# Shaping a minibinder against the phosphatase SixA

The starting design is a helical minibinder of 66 residues that rests mainly through its first two helices on its target, the phosphohistidine phosphatase SixA from Symmachiella.

Target sequence: MDLYIIRHGIAADLAPSDRERPLTPPGKEQMRQMAAWLAKQGTIPQKIISSPLVRAVQTAEILRDGVGLDAEDMLISNIMAPGADPQKLCELLQETPAQSVAIVGHAPDVQVYTSFFAGGGWLSFGRANIASLEIHGSPCAEHGLLRWFVSPRMLGF

Starting design: MMTRAEKKARLLELQRKVYESGGEVGNPAALVFDNMEPIEKQSPEAREAVRKILSEEELALVEQFL

Predicted structure:
Amino acid sequence: MDLYIIRHGIAADLAPSDRERPLTPPGKEQMRQMAAWLAKQGTIPQKIISSPLVRAVQTAEILRDGVGLDAEDMLISNIMAPGADPQKLCELLQETPAQSVAIVGHAPDVQVYTSFFAGGGWLSFGRANIASLEIHGSPCAEHGLLRWFVSPRMLGF
Amino acid sequence: MMTRAEKKARLLELQRKVYESGGEVGNPAALVFDNMEPIEKQSPEAREAVRKILSEEELALVEQFL
């Protein structure tokens, strides 16, 4: 399985609740640029699984549209909400019938997930950053090979 | 002395504590995690809010990951 771990784009600091904090206009543009880059590389997930928080859902919707996926290819799961649970994520991925999956989440969860699959490390995981892992066999601890990690700035955005 | 794995698990517990303490207008303490910046670089509002929820020892652990 190819796994893309994505931190949501730049979000507003103020909202009626933290759950409702939306992407800013720069955050939306940032995610459009990242989606266009993925599409240009031919790096297209078959499924996108998002945190239910508004900023993550908006990130996932922009990625979905930018890489040419449909509404049914995007799932919302409370497993991706703040407070990472690597074992529950493994179960979710094992139950997802896809060869390539993108997950959209939050810091520090995305660092915890990359470290869990790759067997260590701590990525400087900025907003809209994407880590690509190759999962060997079933999704499980230390079954991931970290292939690349990119930021908008590294890509010229 | 905690292992690196134990520190990561503790970090997640502290994140949950901060996110669960929000429920009114905004949650400035959650910005500490969502911005991923050292605590001294966070806004005064975020720093003040997180210190009401986390101890200095707990903040020191979080800071190892920011």
């Amino acid at each position: 399985m190819d796994l893309y771990i994505i931190r949501h784009g730049i979000a507003a600091d103020l909202a009626p609740s933290d759950r409702e904090r939306p992407l800013t206009p720069p955050g939306k543009e940032q995610m459009r640029q990242m989606a266009a880059w993925l599409a240009k590389q031919g790096t297209i997930p078959q499924k996108i699984i998002s945190s239910p928080l508004v900023r993550a859902v908006q990130t996932a919707e922009i990625l979905r549209d930018g890489v040419g996926l449909d509404a049914e290819d995007m799932l919302i799961s409370n497993i991706m909400a703040p407070g990472a649970d690597p074992q529950k994520l493994c179960e979710l991925l094992q139950e997802t019938p896809a060869q390539s999956v993108a997950i959209v989440g939050h810091a520090p969860d995305v660092q915890v997930y990359t470290s869990f699959f790759a067997g260590g490390g701590w990525l400087s995981f900025g907003r809209a950053n994407i880590a690509s892992l190759e999962i060997h066999g079933s999704p499980c601890a230390e079954h991931g090979l970290l292939r690349w990690f990119v930021s908008p700035r590294m890509l010229g955005f | 002395m905690m292992t690196r794995a134990e520190k990561k698990a503790r970090l997640l517990e502290l994140q949950r504590k901060v996110y669960e303490s929000g429920g009114e207008v905004g949650n400035p303490a959650a910005l500490v995690f969502d911005n991923m910046e050292p605590i001294e670089k966070q806004s005064p509002e975020a720093r003040e809010a997180v210190r009401k929820i986390l101890s200095e020892e707990e903040l020191a652990l979080v800071e190892q990951f920011l």

Along binder helix 1, K8, L11, L12, Q15, R16 and Y19 cover a surface running from target W122 past P108 to P82. From helix 2, binder D34 forms salt bridges with target R21 and R55 and a hydrogen bond with target H8. Binder F65, on helix 4, leans against target W122.

All structures and outcomes here are computed predictions, and none has been checked at the bench. Each trial mutates the current lead, meaning the best binder so far.

## Helix 2 and the arginine cluster

Problem: What do G26M+D34E, both on helix 2, do to the starting design?

Solution: The pair is predicted to bind more weakly and is dropped. M26 reaches target D18 and R21, which glycine did not. The longer E34 keeps the salt bridge to target R55 but loses the one to R21, while its backbone gains a hydrogen bond to target R127. Glutamate may fit this cluster less well, though either mutation could be responsible.

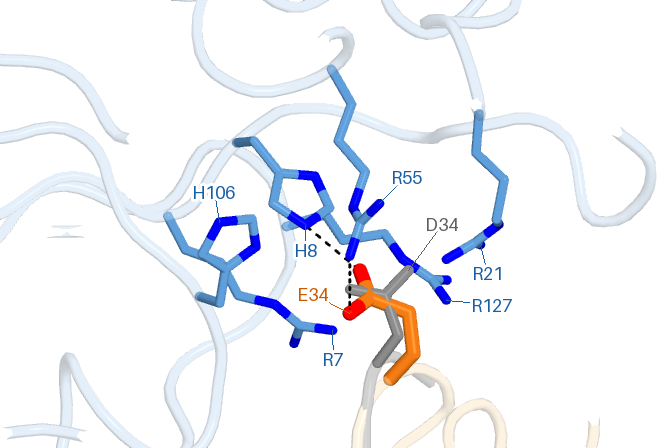
D34E, with the old side chain in gray, the new in orange, and target residues including R21, R55 and R127 in blue. Here and below, any dashes link polar atoms that lie close in one sampled model; the text counts only contacts that most of the models share.

Problem: How does K8F+R16F+L31V, spanning helices 1 and 2, fare?

Solution: Weaker binding is predicted, so the starting design stays. Previously K8 and R16 hydrogen-bonded to target S115 and the A84 backbone, respectively, and L31 touched target D13. The mutant cannot be placed reliably, so its contacts offer no explanation.

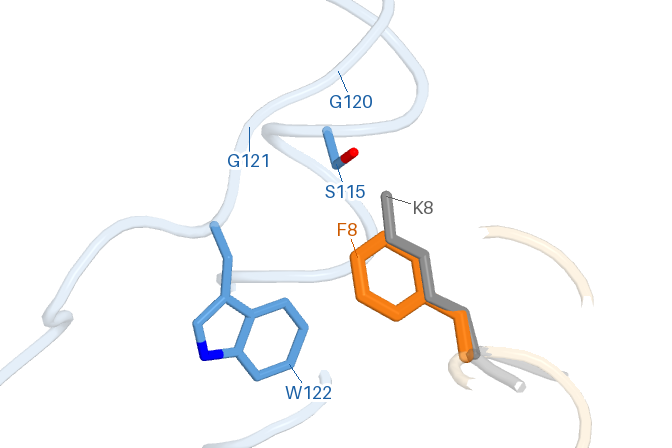
K8F beside target S115, G121 and W122.

Problem: What happens with E24R+D34Y on helix 2?

Solution: This variant is predicted to bind far more weakly and is discarded. E24 only grazed target P16 and S17, whereas D34 paired with target arginines. Losing that negative charge is a plausible cause, but there is no dependable model of the new complex, and E24R may contribute.

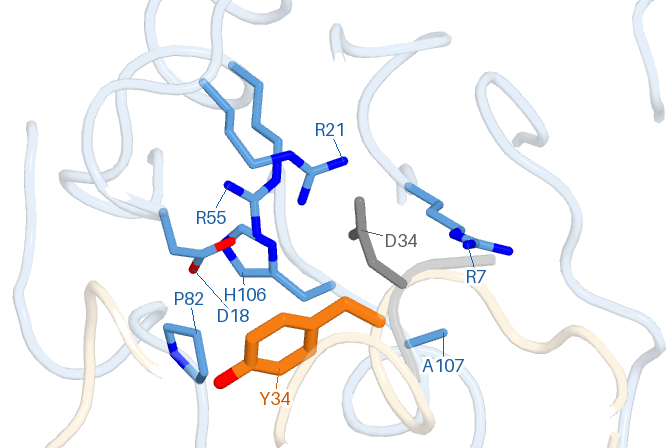
D34Y among target R7, R21, R55 and H106.

## The middle of helix 1

Problem: What follows from Q15V, which swaps a polar side chain for a small hydrophobic one?

Solution: The design is predicted to bind far more tightly and becomes the current lead. Q15 hydrogen-bonded to target D109 and the G83 backbone. Valine gives up those bonds and nestles against target P82, G83 and P108. Perhaps this proline-lined spot prefers a compact side chain to a flexible amide that must shed water to fit.

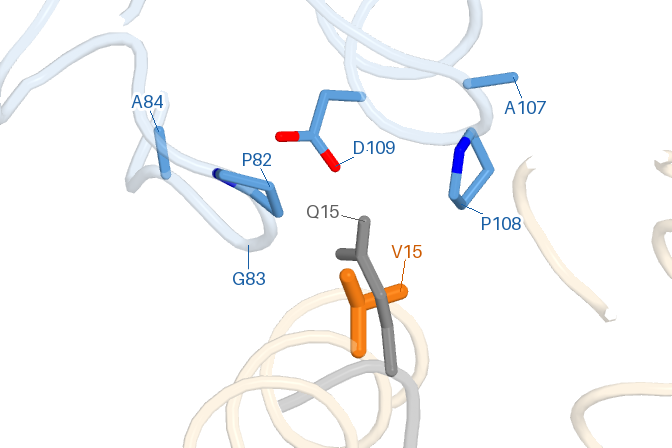
Q15V between target P82, G83, P108 and D109.

Problem: With valine in place, what does K8F+V15H+N27F do?

Solution: Predicted binding tightens, and all three mutations carry forward. F8 loses lysine's hydrogen bonds but still lies against target V112, S115 and W122. H15 retains valine's contacts and adds a hydrogen bond to target D109. On helix 2, F27 spreads over target A15, S17, D18 and R21, where asparagine only brushed D18. Any of the three could supply the gain.

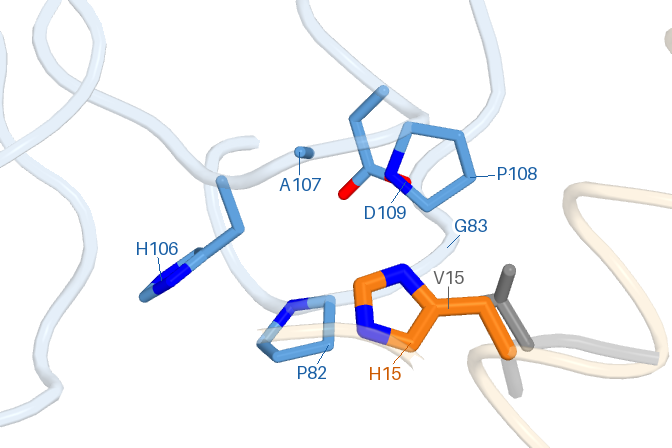
V15H near target P82, P108 and D109.

## Helix 4 and the target tryptophan

Problem: Does E56D, shortening an acidic side chain on helix 4, matter?

Solution: Predicted binding is about the same, and E56 stays. Neither side chain makes lasting contact with SixA, which probably explains the indifference.

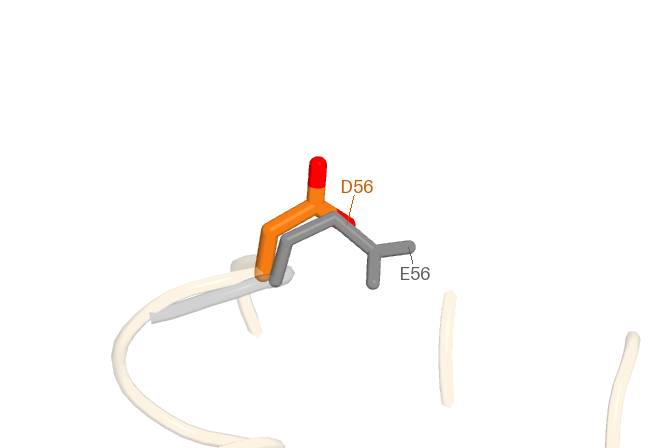
E56D, with no target residue close enough to draw.

Problem: What about F65Q, near the binder's end?

Solution: The mutant is predicted to bind more weakly, so F65 remains. Glutamine still touches target W122 and adds a backbone hydrogen bond to it, but the phenyl ring may be the better partner for tryptophan's broad surface. Elsewhere, binder R4 loses its hydrogen bond to the target G121 backbone.

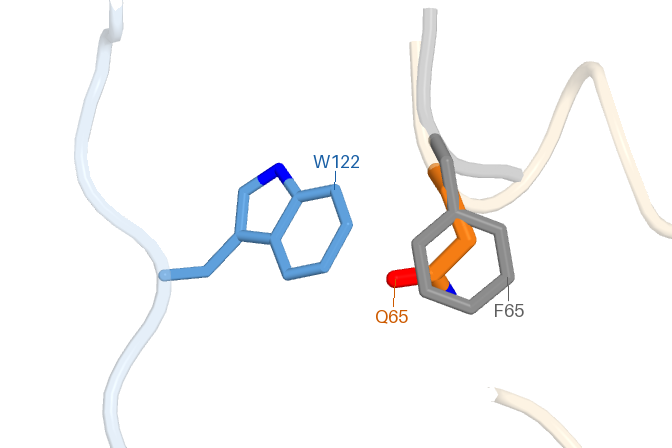
F65Q next to target W122.

Problem: How does Q64E, adding a negative charge next door, turn out?

Solution: It leaves predicted binding essentially unchanged and is not kept. Position 64 has no steady target partner as either amide or acid.

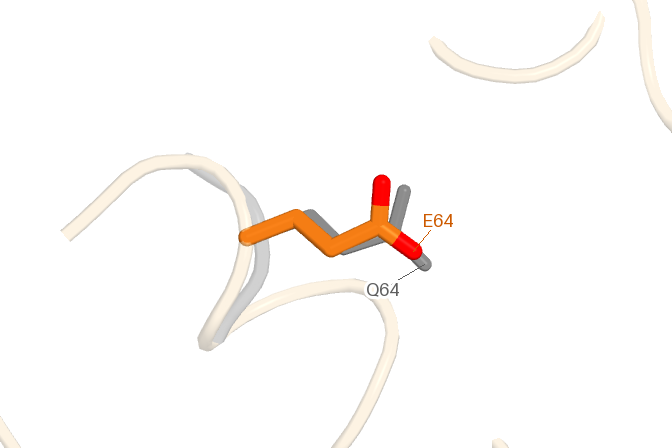
Q64E, with no target residue within drawing range.

## Helix 1 along the target loops

Problem: What is the effect of exchanging one ring for another with H15F?

Solution: The design is predicted to bind far more weakly, and histidine stays. Phenylalanine still meets target P82, G83 and P108 but cannot hydrogen-bond to D109. Valine did well without that bond, so bulk is probably part of the problem. Consistent with a shifted helix, binder F8 loses touch with target V112, and binder L12 with target G83.

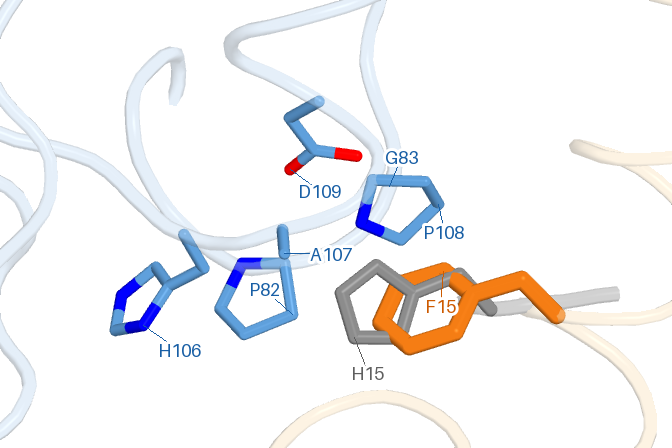
H15F facing target P82, G83, P108 and D109.

Problem: Where does L11I+H15Y+G26F take the current lead?

Solution: Much weaker binding is predicted, and the set is dropped. I11 loses leucine's contact with target P108. Y15 trades the hydrogen bond to target D109 for one to the A107 backbone, while F26 newly reaches target D18. A large ring at position 15 is again a suspect, although this trial does not isolate it.

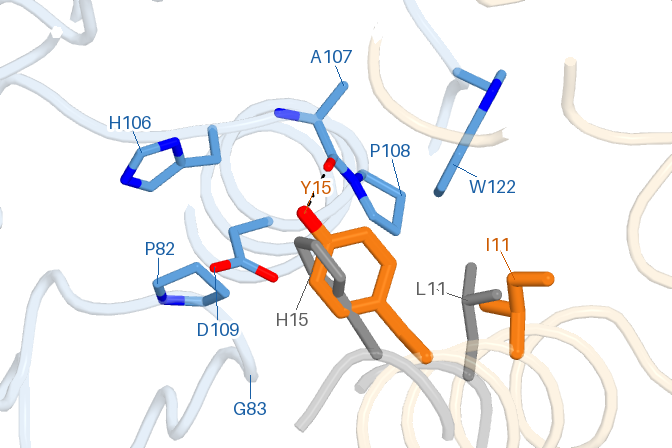
H15Y and L11I with target P82, A107, P108, D109 and W122.

Problem: What comes of R16Q+G23N+A30K?

Solution: This combination is predicted to bind far more weakly and is set aside. R16 lay against target G83 and hydrogen-bonded to its backbone, whereas glutamine hardly reaches it. Binder loop position 23 still has no steady partner, and K30 touches target D18 as alanine did. The contacts point toward the lost arginine without proving it responsible.

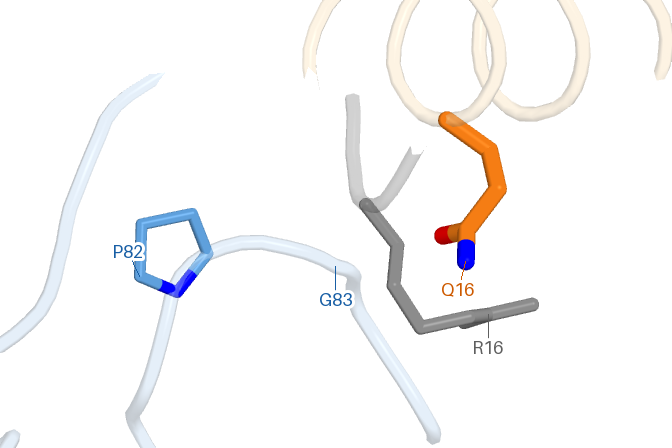
R16Q beside target P82 and G83.

Problem: How does the binder respond to Y19W+G23Y+F27M, around the turn into helix 2?

Solution: Its predicted binding weakens, so the current lead stands. W19 adds contact with target A81 but loses tyrosine's hydrogen bond to target R19, which now bonds to binder Y23. M27 keeps phenylalanine's partners and adds target L14. These contacts do not readily explain the decline.

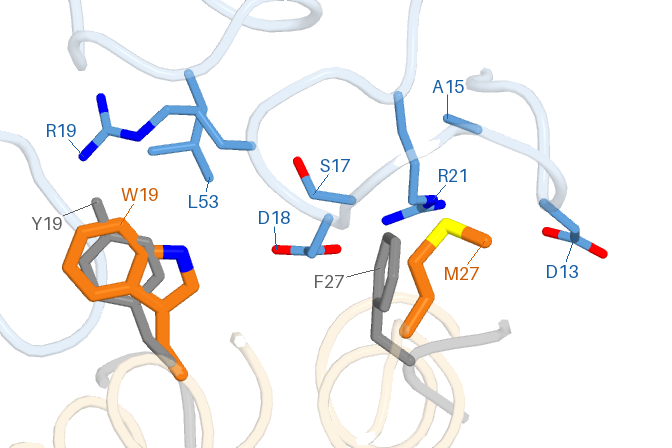
F27M and Y19W near target A15, D18, R19, R21 and L53.

## Across the face of helices 1 and 2

Problem: What do two leucines, F8L+P28L, bring?

Solution: The pair is predicted to bind more tightly and joins the current lead. L8 keeps target V112 and W122 but leaves S115, and binder Y19 gains contact with target A81. Position 28 has no steady target contact before or after. Replacing proline might stabilize helix 2, but the two mutations' effects cannot be separated.

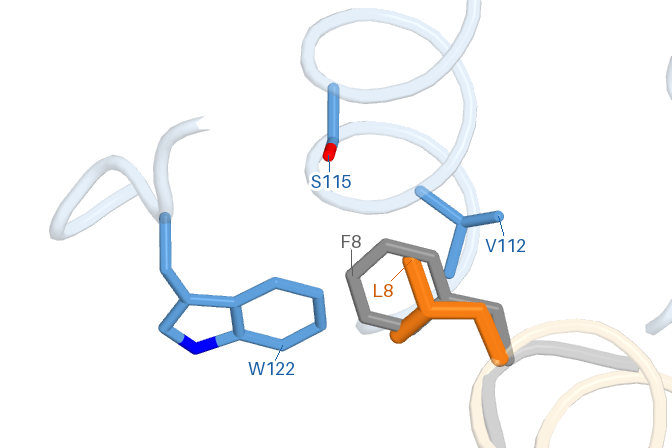
F8L against target V112, S115 and W122.

Problem: Does adding a hydroxyl through F27Y change anything?

Solution: The design is predicted to bind about as tightly as before, and F27 is retained. Tyrosine still covers target S17, D18 and R21, and hydrogen-bonds to the backbones of target D13 and A15. Those bonds may merely replace ones made with water.

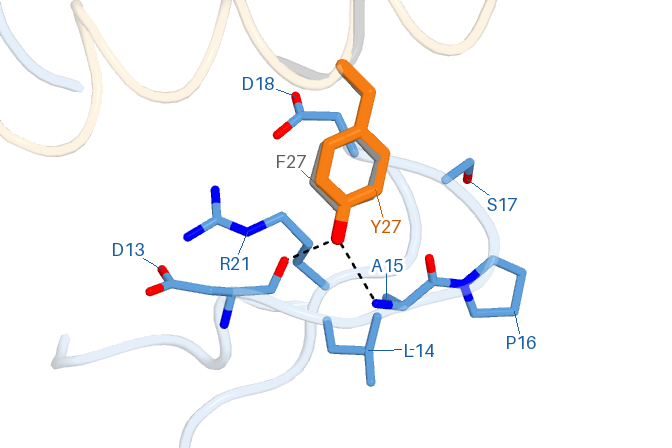
F27Y alongside target D13, A15, S17, D18 and R21.

Problem: What is the result of R16N+L31D?

Solution: Predicted binding is far weaker, and neither mutation is kept. R16 held the target G83 backbone, while L31 only skimmed target D13 and R21. No trustworthy arrangement emerges for the mutant, so explanations are tentative: asparagine may be too short, or the new acid may repel target D13.

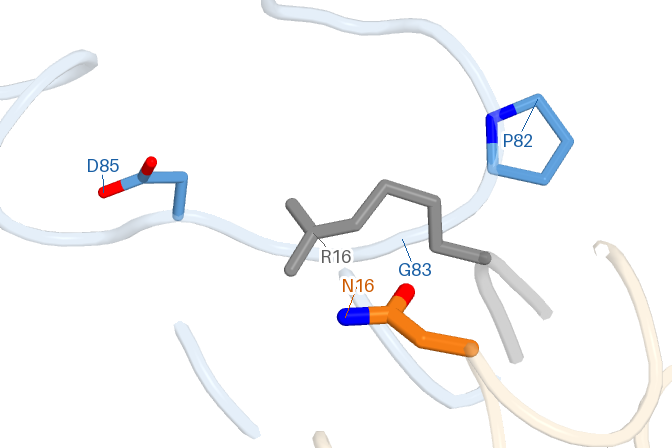
R16N near target P82, G83 and D85.

Problem: How do the neighboring helix 1 mutations L11F+L12R perform?

Solution: Together they are predicted to weaken binding greatly, so both leucines stay. F11 keeps target P108 and adds W122. R12 retains target P86 and V112 and hydrogen-bonds to the A84 backbone, but loses leucine's contacts with target G83 and D109. Extra bulk, or a charge on this largely nonpolar patch, may unseat the helix.

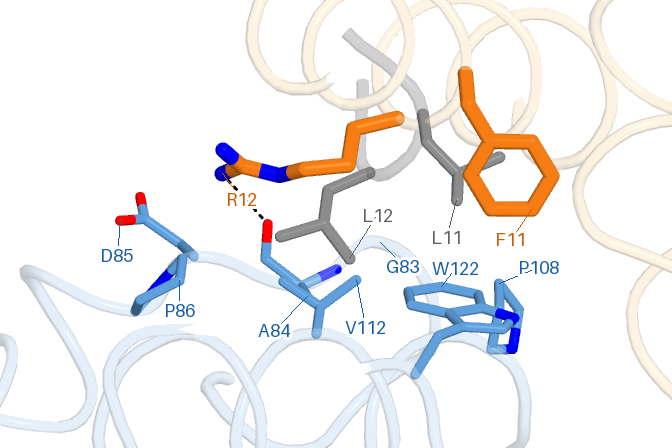
L12R and L11F with target A84, P86, P108, V112 and W122.

## The arginine cluster and the tryptophan patch

Problem: What does D34E+F65L do at these two sites?

Solution: The variant is predicted to bind more weakly and is not adopted. E34 preserves salt bridges to target R21, R55 and R127, but loses the hydrogen bond to target H8 and approaches the like charge of target D18. L65 scarcely touches target W122, where phenylalanine rested. Both changes plausibly cost something.

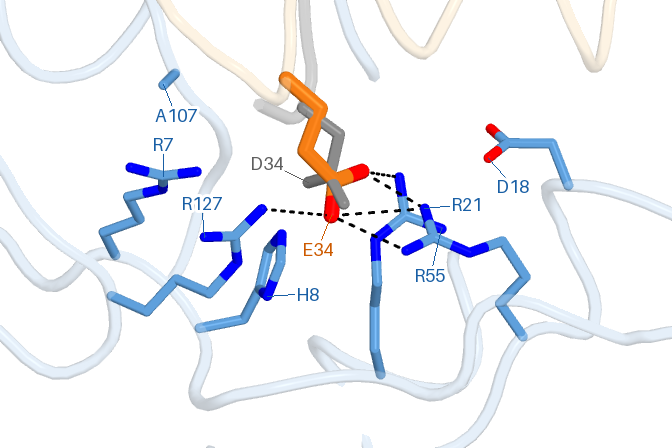
D34E among target H8, D18, R21, R55 and R127.

Problem: What happens when L8Y puts a ring at position 8?

Solution: Predicted binding holds about level, so L8 stays. Tyrosine keeps target V112 and W122 and adds S115, while binder R4 loses its bond to the target G121 backbone. The site appears to accept either shape.

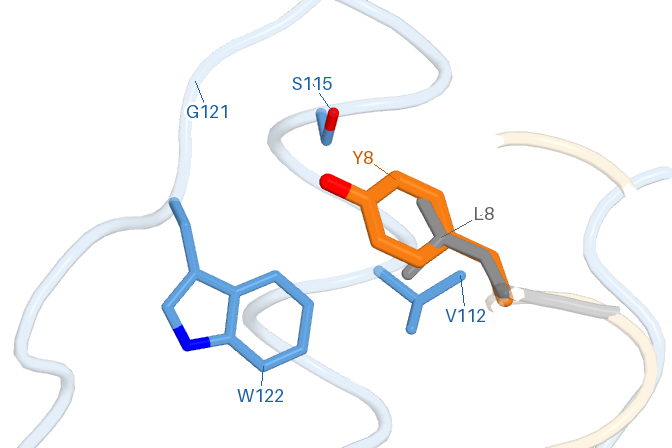
L8Y beside target V112, S115, G121 and W122.

## What SixA wants from a binder

The best design overall carries K8L+Q15H+N27F+P28L. It is predicted to bind far more tightly than the start, and its interface is modelled with confidence.

Final design: MMTRAEKLARLLELHRKVYESGGEVGFLAALVFDNMEPIEKQSPEAREAVRKILSEEELALVEQFL

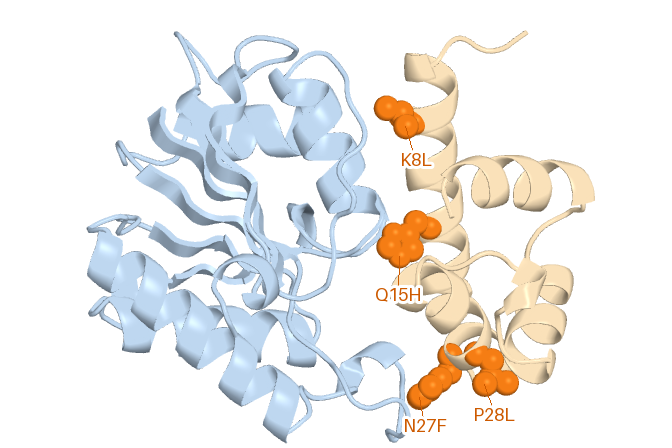
The final complex, with SixA in pale blue, the binder in pale orange, and side chains that differ from the start as orange spheres.

The predictions favor a closely fitting helix 1. The clearest evidence is at binder position 15, between target P82 and P108. Valine does far better than glutamine, and histidine, adopted alongside other mutations, also reaches target D109. The larger phenylalanine and tyrosine are best avoided. Leucine or tyrosine suits position 8 against target V112 and W122. Combined mutations suggest, less directly, keeping leucines at 11 and 12, arginine at 16 for the target G83 backbone, and tyrosine at 19.

On helix 2, the models favor aspartate at 34 among the target arginines; every variant with glutamate or tyrosine there fares worse, though each carries another mutation. Phenylalanine and tyrosine serve about equally at 27, over the target loop around D18, and leucine at 28 may help indirectly. On helix 4, phenylalanine at 65 is the preferred partner for target W122, while conservative mutations at 56 and 64 make little difference.

Extra hydrogen bonds or contacts alone do not ensure tighter predicted binding. The favored designs combine snug, mostly nonpolar packing with a short acidic side chain in the arginine cluster.